The target was a C39 family peptidase from a Candidatus Kaiserbacteria bacterium.

Target sequence: MKEIEVPFYRQDKEYTCGPTSLQMVLAYYGVHYSEEQLVEKLKTNNEVGTWRSRMYEVAVKLGFYCYENEGSNIANIHYLLDLKIPPIVRFLEEGENEDHYGVVVGASDSVLKIHDPWNGPLQEYSLENFLNRWTLNMYEESKQWLMAISPAPIPTVQEVTISYD

Starting minibinder: MRLRRRRVELASGGEIEFEYEPDIENIDIDATPEQIRRMIARAERLLAEAEAEGNEAAAEVARASLEHLRRVLARLQ

Here is the predicted structure of the unmutated complex.
Amino acid sequence: MKEIEVPFYRQDKEYTCGPTSLQMVLAYYGVHYSEEQLVEKLKTNNEVGTWRSRMYEVAVKLGFYCYENEGSNIANIHYLLDLKIPPIVRFLEEGENEDHYGVVVGASDSVLKIHDPWNGPLQEYSLENFLNRWTLNMYEESKQWLMAISPAPIPTVQEVTISYD
Amino acid sequence: MRLRRRRVELASGGEIEFEYEPDIENIDIDATPEQIRRMIARAERLLAEAEAEGNEAAAEVARASLEHLRRVLARLQ
């Protein structure tokens, strides 16, 4: 079981899982913001929660290199954890038909450990259960999305294109 | 805000992947020297842990982080 120590924070509101997930990763890197400050930066609200694009825009604005991808796989998570980089994932929460954010802090051949802002620290998901929830989508295609941030460029195999949006 | 991004591939594979990078010359960095020093201390701890574990890949990331953060700190002073 590979596992990295990421500070845990519990979300204050039903819709603040995005800000709280970012809060945990920022704290891991020594950057301390309150949930309230991150709600403001991310434009988080009770109707839509937090847009994925706001997540990476804020991270970049704070001076982080930010990797994000749809169609990620479990090997991508293992790779990032091996680098001591905790990814943020968006997946369909159990019992509700809504997308949820959490921070992956550990992985084995059979389970992931996730800091879940709602359900608590070190939540264990079987890989099968997590993968099913990582690919499900009611309103927005999650498509196995993850985001990772780092103060340095994240190692890559190749560079294909540079663009601005 | 305008983002600098590129398509990349992690060693673990993927079809289309994106990395966004800060435009250090033109970004609105919301950081103080004290905050950067905390990040440096954190990266030093991560480097020590990676070296103790023999995790050279993580150690290289931590060294690159320290190099970058030290440049940022110097710019803020």

All structures and binding outcomes described here were predicted by computer, not measured.

The first round changed the binder's arginine 7 to histidine, serine 12 to glycine and glutamate 17 to phenylalanine, which together were predicted to improve binding. On the second strand, Glu17 had touched the target's Tyr67 and Asn69, whereas Phe17 also lay against Glu68, Asn76 and Leu146. His7 lost backbone hydrogen bonds to the target, and Gly12 kept little of serine's contact. The aromatic ring, covering more surface, was therefore the likeliest contributor, though it was not tested alone. All three substitutions were carried forward.

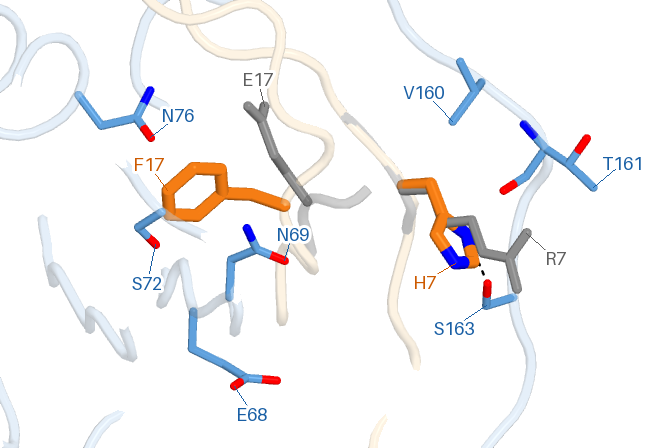
Glutamate 17 to phenylalanine and arginine 7 to histidine, with old side chains gray, new ones orange and target residues, including Glu68, Asn69 and Val160, blue. These views use one predicted model apiece and draw its polar contacts as dashes; a bond that most other predictions lack is treated as absent in the text.

Round two tried arginine 38 to histidine, alanine 58 to histidine and histidine 68 to phenylalanine. Predicted binding was far weaker. In the second helix, Ala58 had rested on the target's Leu83, but the bulkier histidine met Lys84 instead. Phe68 could not reproduce histidine's hydrogen bond to the backbone of target Pro151, and His38 made no lasting contact.

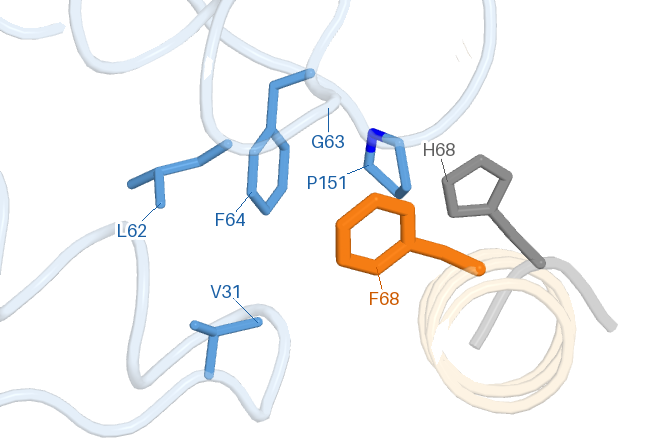
Histidine 68 to phenylalanine near target Gly63, Phe64 and Pro151, with the old binder overlaid on the new pose.

With glutamate 53 to lysine and alanine 57 to valine, round three ranked worse. Glu53, in the first helix, had formed a salt bridge with the target's Lys84, while Lys53 found no stable partner, possibly because like charges repel. Position 57 only grazed target Leu83 with either side chain.

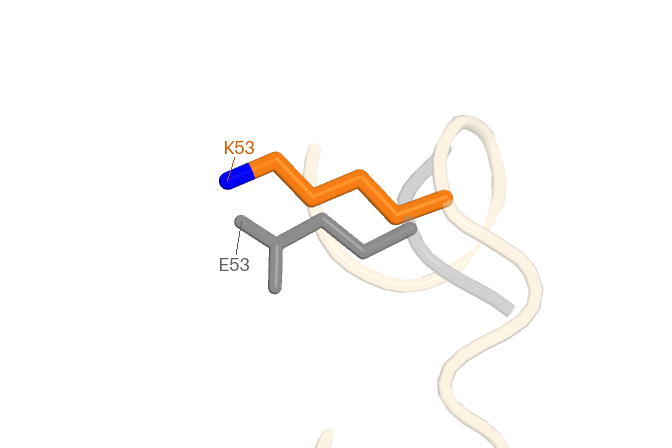
Glutamate 53 to lysine, with the old binder overlaid on the new pose.

Round four, arginine 6 to histidine and asparagine 55 to histidine, was predicted to be harmful. His6 gained a hydrogen bond to the target's Glu159, but His55 lost the one that Asn55 had made from its loop to the backbone of target Asp82. That loss may have outweighed the gain.

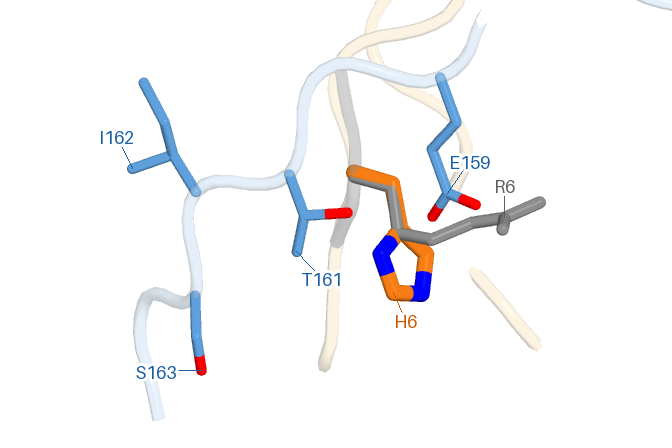
Arginine 6 to histidine beside target Glu159, Thr161 and Ile162.

Changing glycine 12 to valine and aspartate 30 to glutamine in round five left predicted binding about the same. Val12 reached the target's Tyr79, while neutral Gln30 gave up a salt bridge with target Lys41 and a backbone hydrogen bond with Lys61. These loop changes may have offset each other, and neither was kept.

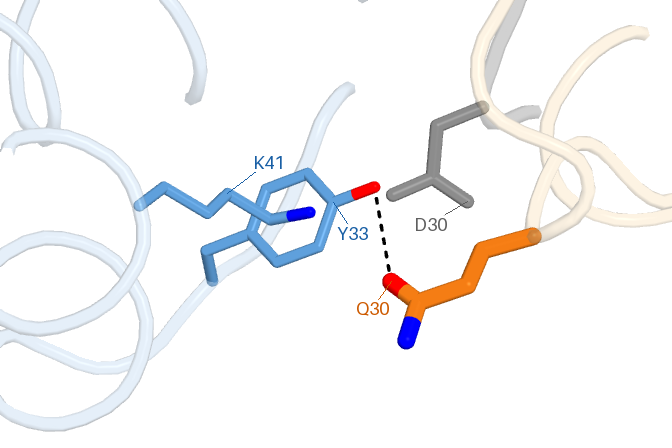
Aspartate 30 to glutamine near target Tyr33 and Lys41, with the old binder overlaid on the new pose.

Round six changed glutamate 15 to threonine and alanine 31 to glutamine, and the design ranked better. Glu15 had only skimmed an asparagine-rich patch of the target, where Thr15 now hydrogen-bonded to Asn73 and Asn76. A short hydroxyl side chain suits such amides because it can both donate and accept hydrogen bonds. Gln31 had no consistent contact, although an indirect effect remained possible, since the binder's nearby Asp28 gained a salt bridge with target Lys41. This became the best design so far.

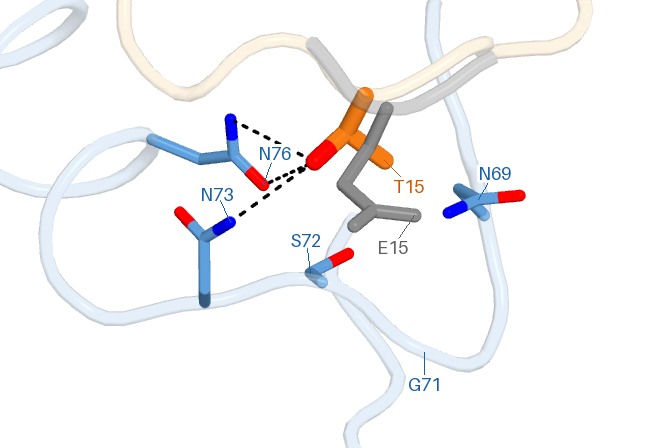
Glutamate 15 to threonine among target Asn69, Asn73 and Asn76.

In round seven, alanine 11 to methionine, phenylalanine 17 to histidine and phenylalanine 18 to histidine were predicted to impair binding. Met11 stayed against the target's Tyr79, and the histidines added hydrogen bonds to its Tyr67, Glu68 and Asn69. However, His17 no longer reached target Asn76 or Leu146, and the binder's Thr15 lost its bond to Asn76. New polar contacts apparently could not replace phenylalanine's broad packing.

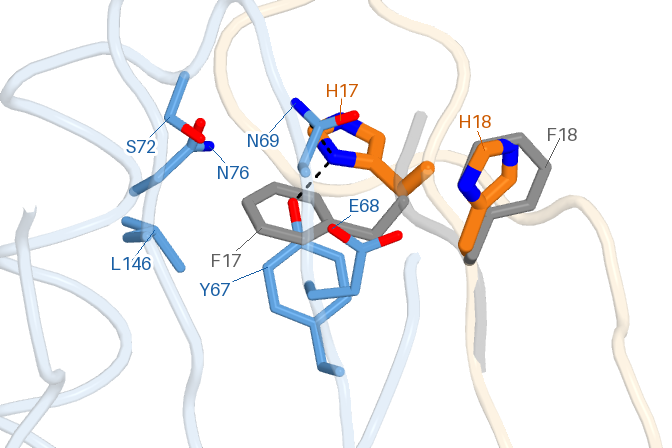
Phenylalanine 17 to histidine and phenylalanine 18 to histidine near target Tyr67, Glu68, Asn69 and Leu146.

Round eight paired glutamate 9 to arginine with aspartate 28 to glutamate and ranked about level with the best design so far. Position 9 bonded to the target's Gln158 through the backbone, which may explain why it tolerated a reversed charge. Glu28 lost the salt bridge with target Lys41 but kept its backbone bond with Lys61. The pair was not retained.

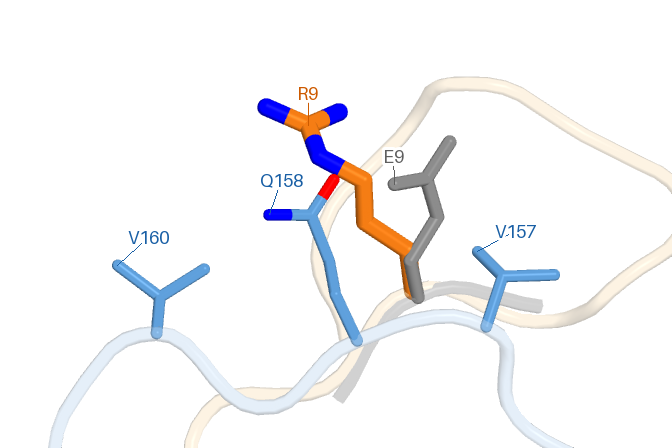
Glutamate 9 to arginine beside target Val157, Gln158 and Val160.

Glutamate 9 to arginine returned in round nine with alanine 11 to proline, a combination predicted to be harmless. Pro11 preserved the loop's contact with target Tyr79 and added Val157, while the binder's Gly13 and Thr15 lost hydrogen bonds to the asparagine patch. With no net benefit, both substitutions were set aside.

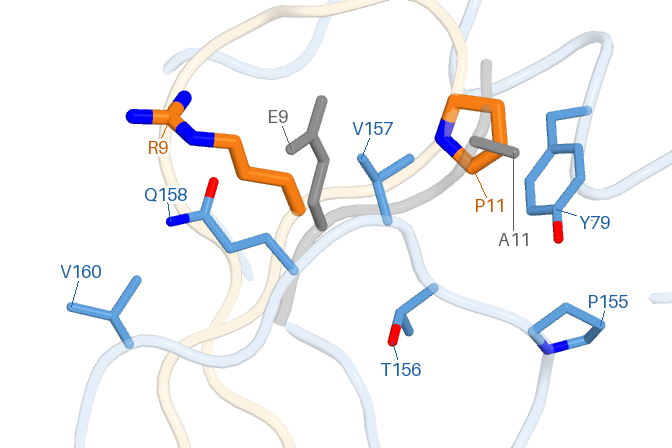
Alanine 11 to proline and glutamate 9 to arginine near target Tyr79, Val157 and Gln158.

Round ten introduced methionine 1 to glutamate, tyrosine 20 to tryptophan and serine 65 to arginine, and it ranked far worse. Glu1 lost methionine's packing against the target's Glu57 and Lys61. Trp20 kept most of tyrosine's contacts but no longer packed against target Glu68, while Arg65 stayed on Pro151 and extended to Tyr29. The larger side chains may have strained the fit, but the contacts did not clearly explain so large a drop.

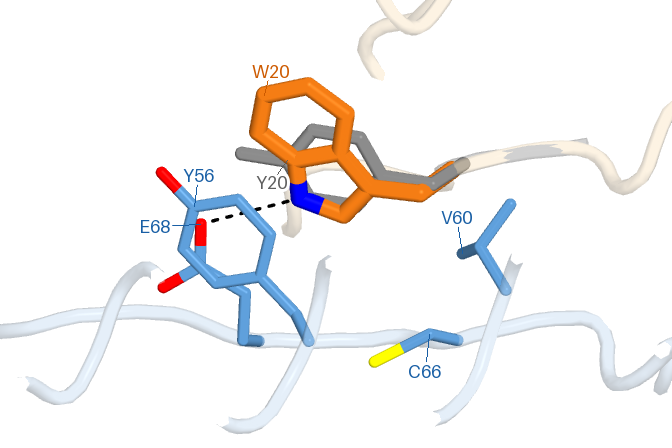
Tyrosine 20 to tryptophan among target Tyr56, Val60, Cys66 and Glu68.

After leucine 10 to isoleucine, tyrosine 20 to valine and isoleucine 27 to methionine in round eleven, predicted binding was weaker. Positions 10 and 27 held on to their partners. Val20 maintained strand pairing with the target's Cys66 but lost contact with Tyr56 and the hydrogen bond to Glu68, suggesting that tyrosine's reach and hydroxyl mattered.

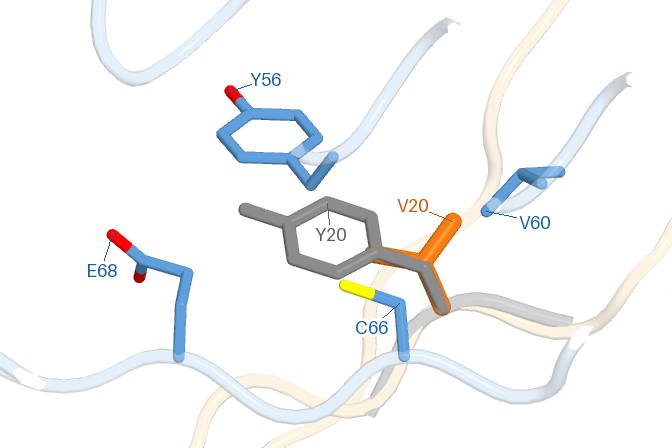
Tyrosine 20 to valine among target Tyr56, Val60, Cys66 and Glu68.

Round twelve, glutamate 19 to aspartate and glutamate 60 to aspartate, was predicted to impair binding. Asp19 still touched the target's Tyr67 but no longer hydrogen-bonded to it, and Asp60 lost contact with target Pro155. Both substitutions preserved charge, so shorter reach was the probable cause.

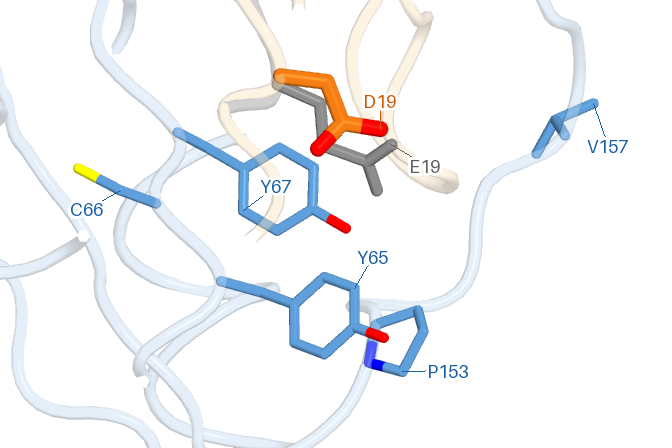
Glutamate 19 to aspartate near target Tyr65, Tyr67 and Val157.

Round thirteen combined glutamate 21 to valine, methionine 39 to tryptophan and asparagine 55 to histidine, giving much weaker predicted binding. Val21 remained against the target's Tyr65. Flexible Met39, in the first helix, had nestled among target Val31, Phe64 and Pro151, whereas tryptophan touched only Val31 and His32, perhaps being too bulky for that spot. His55 again lacked the bond to target Asp82.

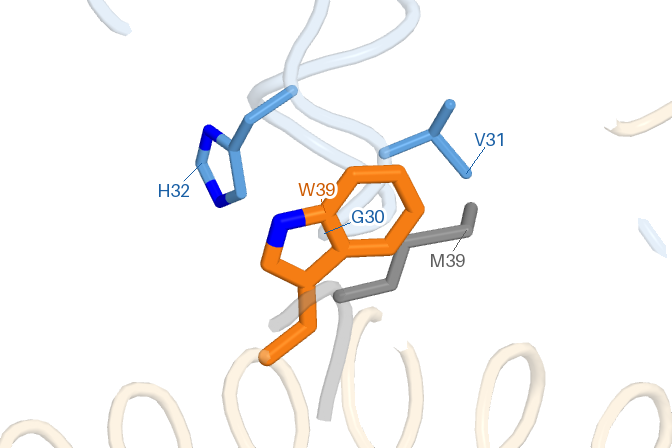
Methionine 39 to tryptophan near target Gly30, Val31 and His32, with the old binder overlaid on the new pose.

In round fourteen, alanine 57 to proline, alanine 58 to glutamate and histidine 68 to asparagine were predicted to be very harmful. Glu58 left the target's Leu83 for a salt bridge with Lys84, and the binder's Glu53 and Asn55 lost their bonds to that region. Asn68 kept the hydrogen bond to target Pro151. As in round two, enlarging position 58 was a plausible cause, although proline may also have disturbed the helix.

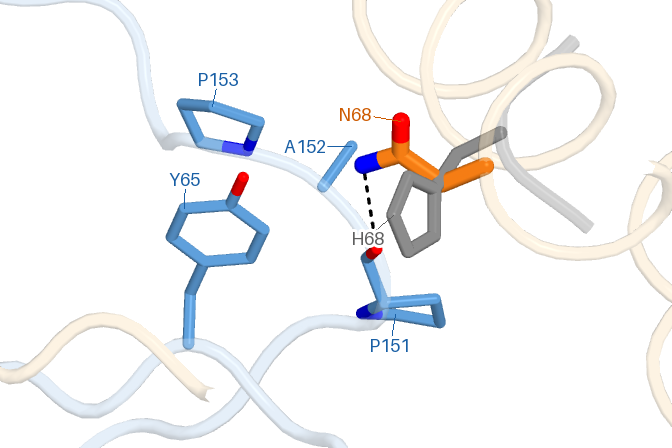
Histidine 68 to asparagine near target Tyr65, Pro151 and Ala152.

Round fifteen changed methionine 1 to proline and glutamate 53 to aspartate, with little effect on the ranking. Pro1 lost contact with the target's Glu57 and Lys61, and Asp53 only brushed Lys84. Neither the original packing nor the salt bridge therefore seemed essential, though new contacts between the binder's first residues and the target's tail may have compensated. These substitutions were not kept.

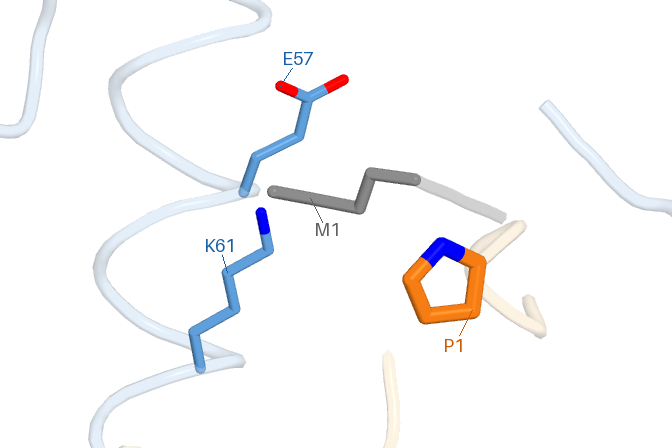
Methionine 1 to proline near target Glu57 and Lys61.

The best design overall came from round six. It carried arginine 7 to histidine, serine 12 to glycine, glutamate 15 to threonine, glutamate 17 to phenylalanine and alanine 31 to glutamine, and it ranked better than the start, with a confidently predicted interface.

Final sequence: MRLRRRHVELAGGGTIFFEYEPDIENIDIDQTPEQIRRMIARAERLLAEAEAEGNEAAAEVARASLEHLRRVLARLQ

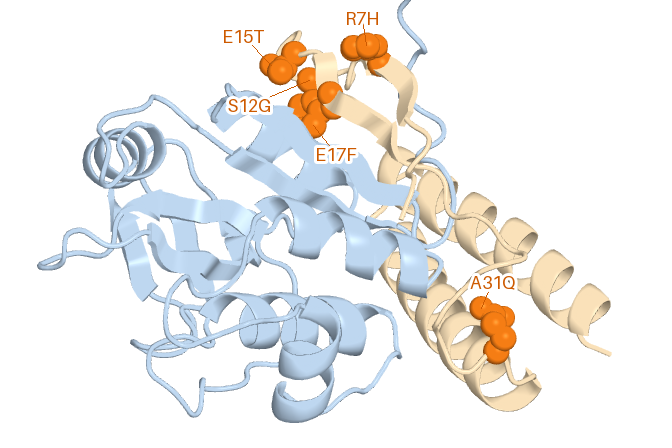
The whole final complex, with the target pale blue, the binder pale orange and side chains that differ from the start as orange spheres.

The predictions favored a binder strand paired with the target's Cys66 and Glu68. Along it, they preferred a broad hydrophobic ring at position 17, a glutamate long enough to bond with target Tyr67 at 19, and tyrosine at 20. Just before the strand, a small hydroxyl side chain at 15 suited the target's asparagines. In and between the binder's helices, they favored flexible, nonpolar Met39, the amide of Asn55 and small Ala58.

Because substitutions always came in groups, these preferences remained inferences. The changes to avoid were those that recurred or lost contacts in designs with weaker predicted binding: extra bulk at binder positions 39 or 58, histidine at 17 or 55, a positive charge at 53, shortened acids at 19 and 60, and a larger or smaller replacement for Tyr20.